# Designing a minibinder for LYR motif-containing protein 2

The target is LYR motif-containing protein 2 from Tetranychidae.

Target sequence: MAKETLSLSRFILRSQVMDLYRDFLRTISPIHDVKSKNELRQWIRQDFQLNKNIQDEEAIKMHLSRGRLALRELQISISMPSSSGFKRSVNNKDLPNAE

Starting binder: SEEDRRKIERIEELIEEFREEAEDEDPDPEELKDILRKLARVYRDNPDARLFANYLRNVIEFDEEDFDDYVIDSILESLEDMHEYLKEILLNN

Folding the sequences together gives this model.
């Protein structure tokens, strides 16, 4: 069992953020319209870069929890017949933690 | 132990190789991933560091178009934390 230290705690949280980021990118991967997919990729990247500067562990954990909920909503939106709801949701939720 | 020191030194060398390529004007994602594969092999052989090897295998799976400067910078920060942690555990004996 690994000894808990500050470096281990930072690694674990950063690893979880990276996993979530990858999951977002995998979720938008099937989008056929390249322009729409690239716009979503840019929004996802910008939101994660903004949250990268948050150093408080509890704040990072809250953002991860909200980000996971946002991911589930994105997955549902992409499976829906109407894409207008998906686009509106993305525009209103510029940051993953806004969810 | 001398084996532990060699392992730590090997990791230092690989992190520096990663940093040098990452700081290039046009980093090559496949060269970066090759370095990560070497790092994963070093960490896999240590029971206390298997979570690190798992992390490295996961980040290698990013598609090339998604292996951007955000991902590269984040990996480098993680590499430094992983290295610091392993030094604390192995050299504190």
């Amino acid at each position: 069992m690994a000894k808990e230290t500050l470096s281990l705690s930072r690694f674990i949280l950063r690893s979880q953020v990276m996993d979530l980021y990858r999951d977002f990118l995998r979720t938008i991967s099937p989008i056929h319209d390249v322009k729409s997919k690239n716009e979503l990729r840019q929004w996802i990247r910008q939101d994660f870069q903004l949250n990268k500067n948050i150093q408080d562990e509890e704040a990072i954990k809250m953002h991860l929890s909200r980000g996971r909920l946002a991911l589930r909503e994105l997955q549902i939106s992409i499976s829906m017949p109407s894409s207008s709801g998906f686009k509106r949701s993305v525009n209103n939720k510029d940051l993953p933690n806004a969810e | 132990s001398e084996e532990d020191r060699r392992k730590i030194e090997r990791i230092e060398e690989l992190i520096e190789e990663f940093r040098e390529e990452a700081e290039d004007e046009d980093p090559d994602p496949e060269e970066l991933k090759d370095i990560l594969r070497k790092l994963a092999r070093v960490y896999r052989d240590n029971p206390d560091a298997r979570l690190f090897a798992n992390y490295l295998r996961n980040v290698i799976e990013f598609d090339e178009e998604d292996f951007d400067d955000y991902v590269i910078d984040s990996i480098l920060e993680s590499l430094e934390d992983m290295h610091e942690y392993l030094k604390e555990i192995l050299l504190n004996n």

Every structure here, and every gain, loss or lack of change, is computed rather than measured.

## Helix 2 and the face of helix 4

Q: Binder Ala40, in helix 2, has no lasting contact with the target. What consequence does Ala40 to Val have for binding?

A: None is predicted. Valine makes no lasting contact either, and although binder Glu77 loses its salt bridge to target Lys52, the starting binder remains the parent sequence.

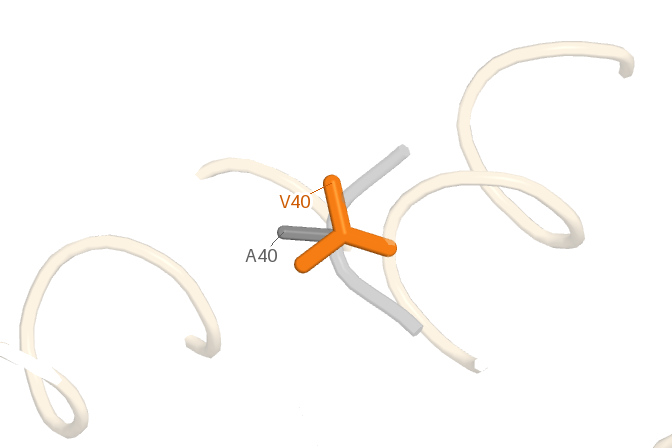
Ala40 to Val, with the old side chain gray and the new one orange; target residues, blue in these close-ups, are too distant to appear. The close-ups each come from a single predicted structure, whose polar contacts are dashed; the text follows the consensus of the predictions, so the two can differ.

Q: Binder Glu64, in the loop before helix 4, has no stable contact, while Ser74, within that helix, grazes target Arg14, Met18 and Lys52. Do Glu64 to Asn and Ser74 to Gln make a weaker binder?

A: No, a stronger one is predicted, and it becomes the parent sequence. Asn64 stays free, while Gln74 rests against target Met18. Its longer reach may help, though the mutations are not tested separately. Glu77 again loses its bridge.

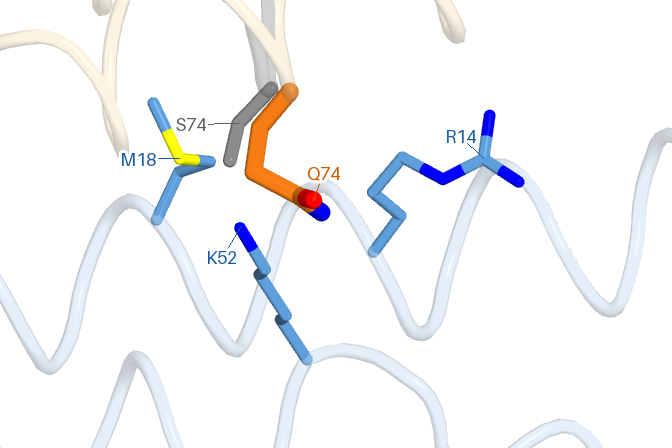
Ser74 to Gln, with target Arg14, Met18 and Lys52.

Q: Binder Glu77, in helix 4, now only brushes target Arg14. How does Glu77 to Leu look for binding?

A: Unremarkable, with predicted binding about unchanged. Leucine lies against target Arg14 and gains a backbone hydrogen bond to it, while binder Glu65 loses its salt bridge to target Arg41. The parent sequence stays.

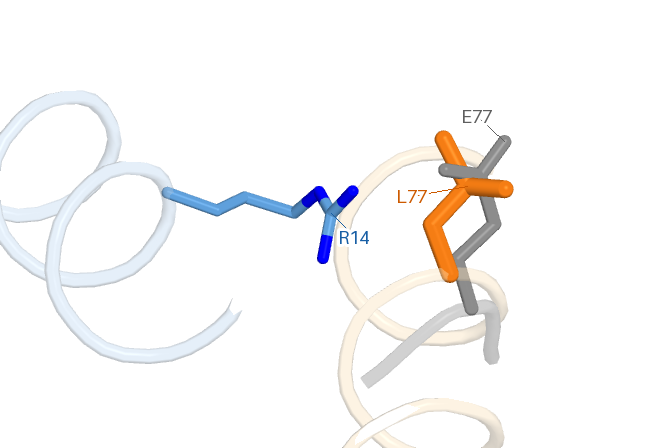
Glu77 to Leu, with target Arg14.

## The loop and the hydrophobic contacts

Q: The binder's loop residue Phe62 covers target Met18, Tyr21, Arg22 and Leu25. In helix 4, Tyr70 meets target Tyr21, Phe48 and Gln49, and Met82 meets target Phe11. After Phe62 to Arg, Tyr70 to Arg and Met82 to Arg, does binding go down?

A: Yes, predicted binding drops sharply, and the variant is discarded. No reliable bound arrangement emerges. Replacing hydrophobic side chains with positive charges probably suits this greasy, arginine-bordered surface poorly.

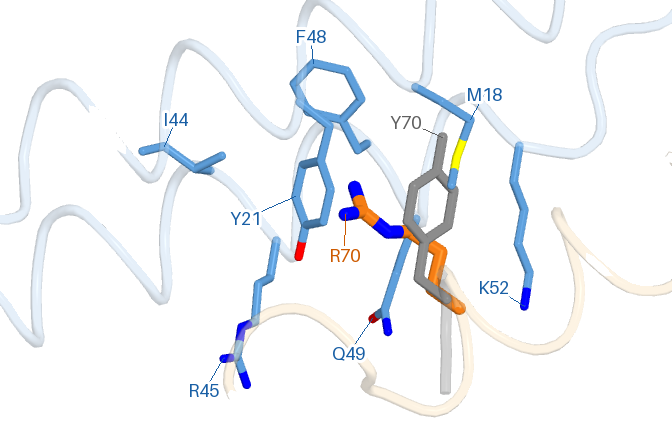
Tyr70 to Arg, overlaid on the earlier design's pose, with target Met18, Tyr21, Ile44, Arg45, Phe48, Gln49 and Lys52.

Q: The binder's loop residue Asp66 touches target Leu25 and pairs with Arg41. In helix 4, Tyr70 lies against target Tyr21, Phe48 and Gln49, and Ile75 skims Met18. Is binding better after Asp66 to Phe, Tyr70 to Thr and Ile75 to Phe?

A: No, it is predicted to be far worse, so the parent sequence stands. The binder's placement is again uncertain. Losing the salt bridge, losing the tyrosine ring or crowding position 75 could each contribute.

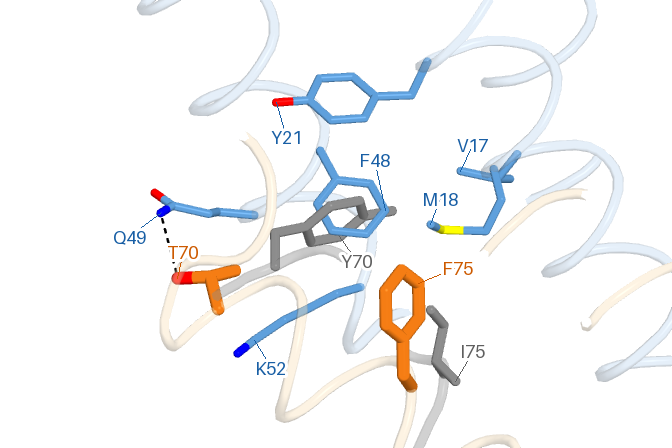
Tyr70 to Thr and Ile75 to Phe, with target Val17, Met18, Tyr21, Phe48, Gln49 and Lys52.

Q: In binder helix 3, Phe52 contacts target Leu8 and Phe11, and Tyr55 contacts target Phe11 and Ser15; Glu77 brushes target Arg14. Would Phe52 to His, Tyr55 to Met and Glu77 to Phe be an upgrade?

A: No, a large predicted downgrade, which is dropped. Met55 adds target Met18 and Phe77 leans on Arg14, but His52 loses Leu8. Binder Phe62 also leaves target Met18, Tyr21 and Leu25, suggesting poorer hydrophobic packing overall.

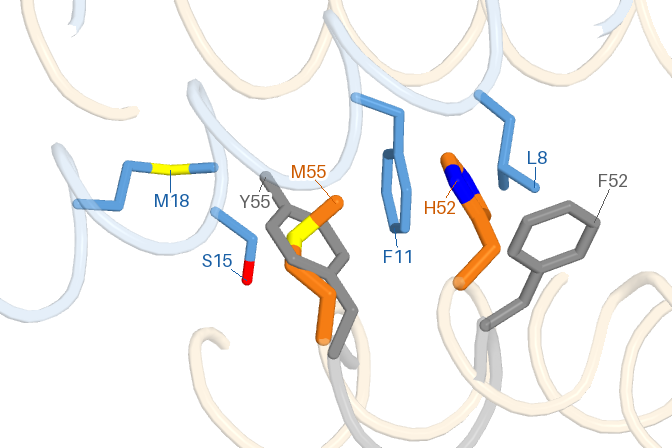
Tyr55 to Met and Phe52 to His, with target Leu8, Phe11, Ser15 and Met18.

## Polar positions facing the target's arginines

Q: Binder Asn58, in helix 3, has a backbone hydrogen bond with target Arg22. What does Asn58 to Glu do to binding?

A: Essentially nothing, by prediction, and it is not kept. The bond survives. Glutamate sits near the like-charged target Asp19, a repulsion perhaps offset by new helix 4 contacts with target Ser7, Arg10 and Arg14.

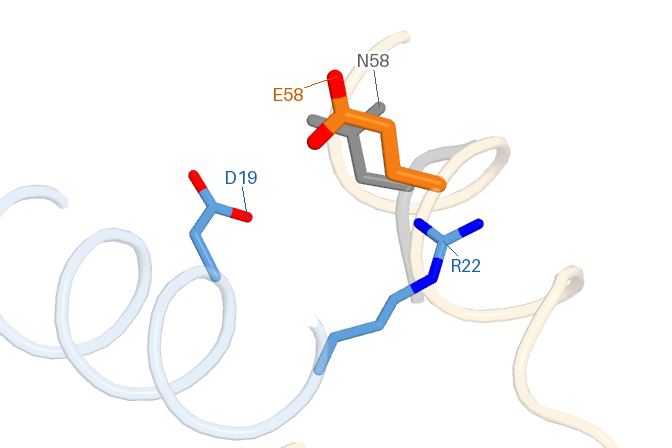
Asn58 to Glu, with target Asp19 and Arg22.

Q: Binder Glu77 still just grazes target Arg14. Does Glu77 to Asp weaken binding?

A: No, computed binding is about the same, as is the parent sequence. The shorter acid loses the contact, which apparently contributes little.

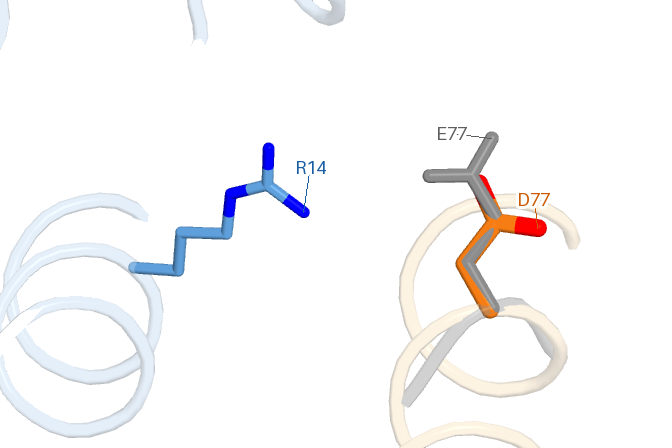
Glu77 to Asp, with target Arg14.

Q: Binder Asp66 meets target Leu25 and Arg41. In helix 4, Asp73 has no lasting partner and Ser78 touches target Phe11. How do Asp66 to Val, Asp73 to Gln and Ser78 to Glu look?

A: Poor: predicted binding deteriorates, and the variant is set aside. Val66 contacts target Arg22 and Leu25 but cannot pair with Arg41. Gln73 stays free, and Glu78 trades target Phe11 for a salt bridge to Arg14. That bridge seemingly cannot repay the losses, which include binder Phe62 leaving target Tyr21 and Leu25.

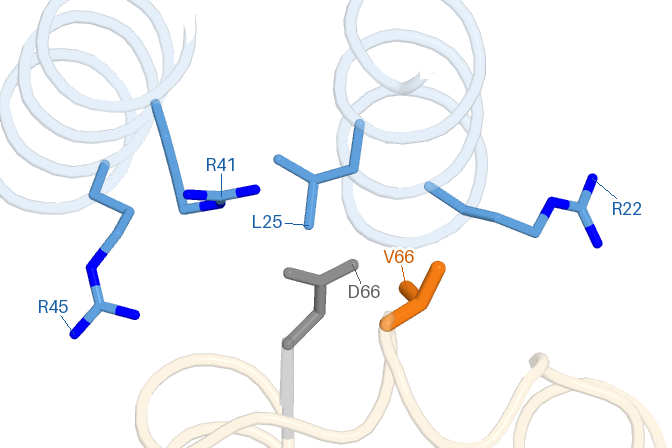
Asp66 to Val, with target Arg22, Leu25, Arg41 and Arg45.

## Around target Phe11, Met18 and Tyr21

Q: Binder Tyr55 rests on target Phe11 and Ser15, Phe62 covers the patch from target Met18 to Leu25, and Asp81, in helix 4, pairs with target Arg10 and Arg14. After Tyr55 to Arg, Phe62 to Val and Asp81 to Asn, does binding fall?

A: Yes, steeply in the prediction, so none is kept. No dependable complex is modelled, plausibly because both rings and the acid's charge disappear together.

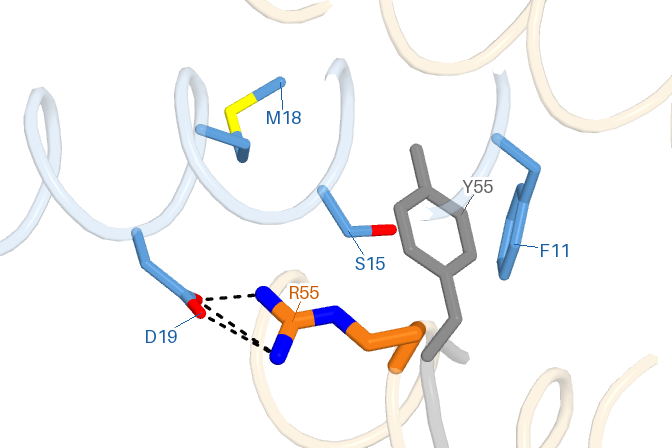
Tyr55 to Arg, with target Phe11, Ser15, Met18 and Asp19.

Q: The binder's loop residue Asp68 hydrogen-bonds to target Tyr21 and pairs with Arg45. Binder Tyr55 touches target Phe11 and Ser15, and Tyr70 touches target Tyr21, Phe48 and Gln49. Is binding better after Tyr55 to Leu, Asp68 to Asn and Tyr70 to Phe?

A: No, the prediction is much worse, and the parent sequence stays. Leu55 and Phe70 keep the old contacts, adding target Met18 and Lys52 respectively. Asn68 keeps the hydrogen bond but loses Arg45. The missing charge is one suspect; another is that binder Phe62 and Val71 leave target Met18.

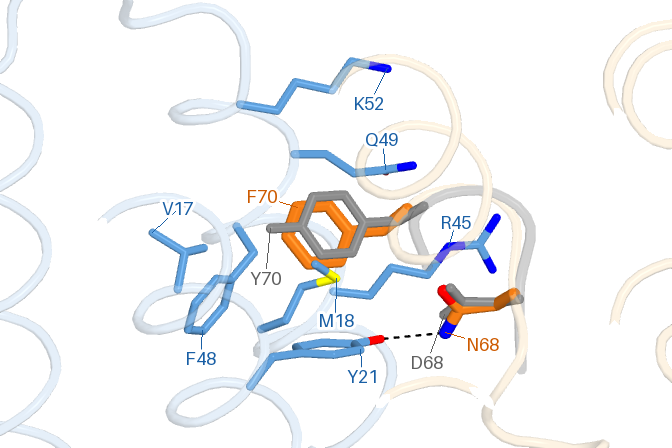
Tyr70 to Phe and Asp68 to Asn, with target Val17, Met18, Tyr21, Arg45, Phe48, Gln49 and Lys52.

Q: Binder Val71, in helix 4, sits against target Met18 and Tyr21. Suppose we make Val71 to Tyr: is that an upgrade?

A: Yes, a predicted upgrade, and the new parent sequence. Tyrosine keeps both contacts, and also lies along target Arg22 and hydrogen-bonds to it. A large ring with a polar tip seems to suit this mixed surface. Binder Phe62 gives up target Met18 and Tyr21 and gains Arg26.

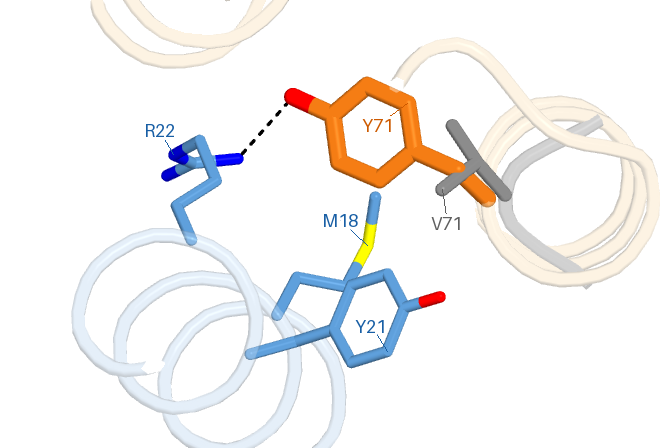
Val71 to Tyr, with target Met18, Tyr21 and Arg22.

## The flanks of helices 3 and 4

Q: Binder Leu51, in helix 3, contacts target Phe11. Glu65, in the loop, pairs with target Arg41, and Asp69, in helix 4, with target Arg45. What follows from Leu51 to Ala, Glu65 to Asp and Asp69 to Leu?

A: Predicted binding weakens, and the variant is dropped. Ala51 and Leu69 make no lasting contact, and Asp65 merely grazes target Arg45. The lost packing and salt bridges may share the blame.

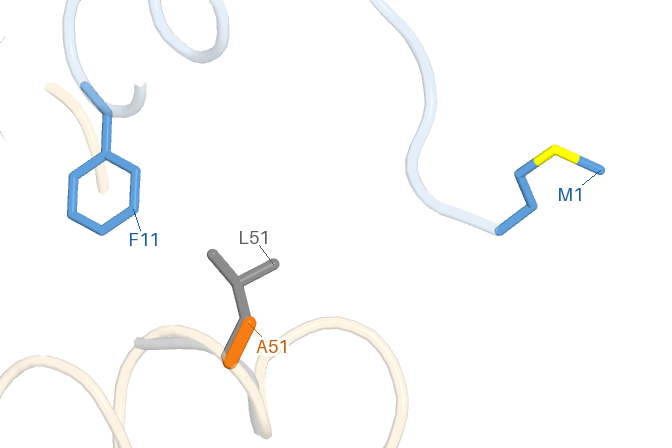
Leu51 to Ala, with target Met1 and Phe11.

Q: In this parent sequence, binder Glu77 lies against target Arg14. Does Glu77 to Leu make a weaker binder here?

A: No, predicted binding is again about unchanged, and leucine is not adopted. It makes the same contact, so the negative charge appears dispensable.

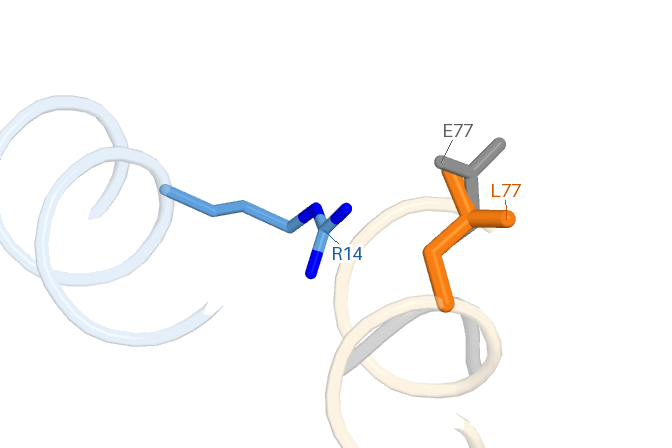
Glu77 to Leu, with target Arg14.

Q: Binder Ile75 only skims target Met18. How does Ile75 to Thr look?

A: Neutral in the prediction, so the parent sequence holds. Threonine touches just as lightly, suggesting that little rests on this contact.

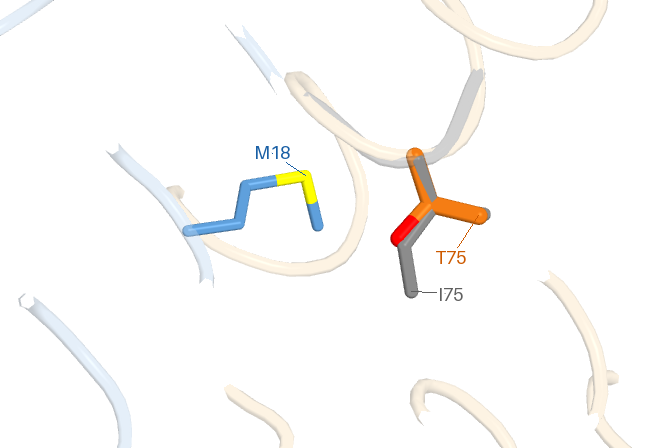
Ile75 to Thr, with target Met18.

Q: Binder Tyr55 now meets target Phe11, Ser15 and Met18, Ile75 skims target Met18, and Glu77 lies on target Arg14. After Tyr55 to Phe, Ile75 to Thr and Glu77 to Arg, does binding go down?

A: No, it is predicted to rise, and all are kept. Phe55 retains target Phe11 and Met18, and binder Leu51 gains target Ile12. Arg77 still lies on target Arg14 and hydrogen-bonds to Asn53 and the Lys52 backbone. Thr75 still skims Met18 and is neutral alone, so the gain probably comes from the more hydrophobic ring, the arginine's reach, or both.

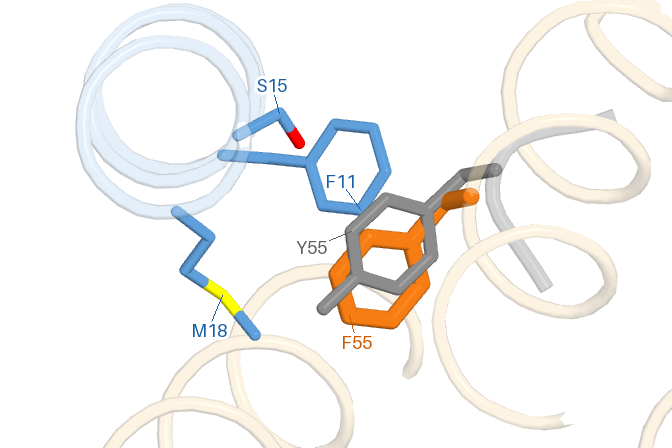
Tyr55 to Phe, with target Phe11, Ser15 and Met18.

## What this target wants

That last variant is the best overall, predicted to bind far better than the start. It carries Phe55, Asn64, Tyr71, Gln74, Thr75 and Arg77.

Final binder: SEEDRRKIERIEELIEEFREEAEDEDPDPEELKDILRKLARVYRDNPDARLFANFLRNVIEFDNEDFDDYYIDQTLRSLEDMHEYLKEILLNN

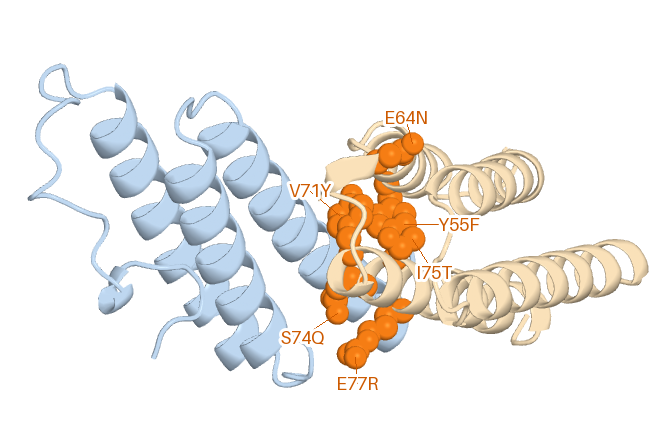
The final complex, with the target pale blue, the binder pale orange and side chains that differ from the start as orange spheres.

The predictions favor hydrophobic cover for target Phe11 from binder Leu51, Phe52, Phe55 and Met82, with a small Ser78 alongside. They favor aromatic rings at binder positions 62, 70 and 71 over target Met18, Tyr21, Arg22, Leu25 and Phe48. Tyr71 is the only predicted gain traced to a single mutation.

Around this core, they favor acids facing the target's arginines: binder Asp66 at Arg41, Asp68 and Asp69 at Arg45, and Asp81 at Arg10 and Arg14. Long polar side chains at binder positions 74 and 77 accompany gains, while positions 40, 58 and 75 tolerate the single mutations tried.

The predictions argue against shrinking or charging the hydrophobic residues of the core, or neutralizing those acids, although these warnings all come from variants with several mutations.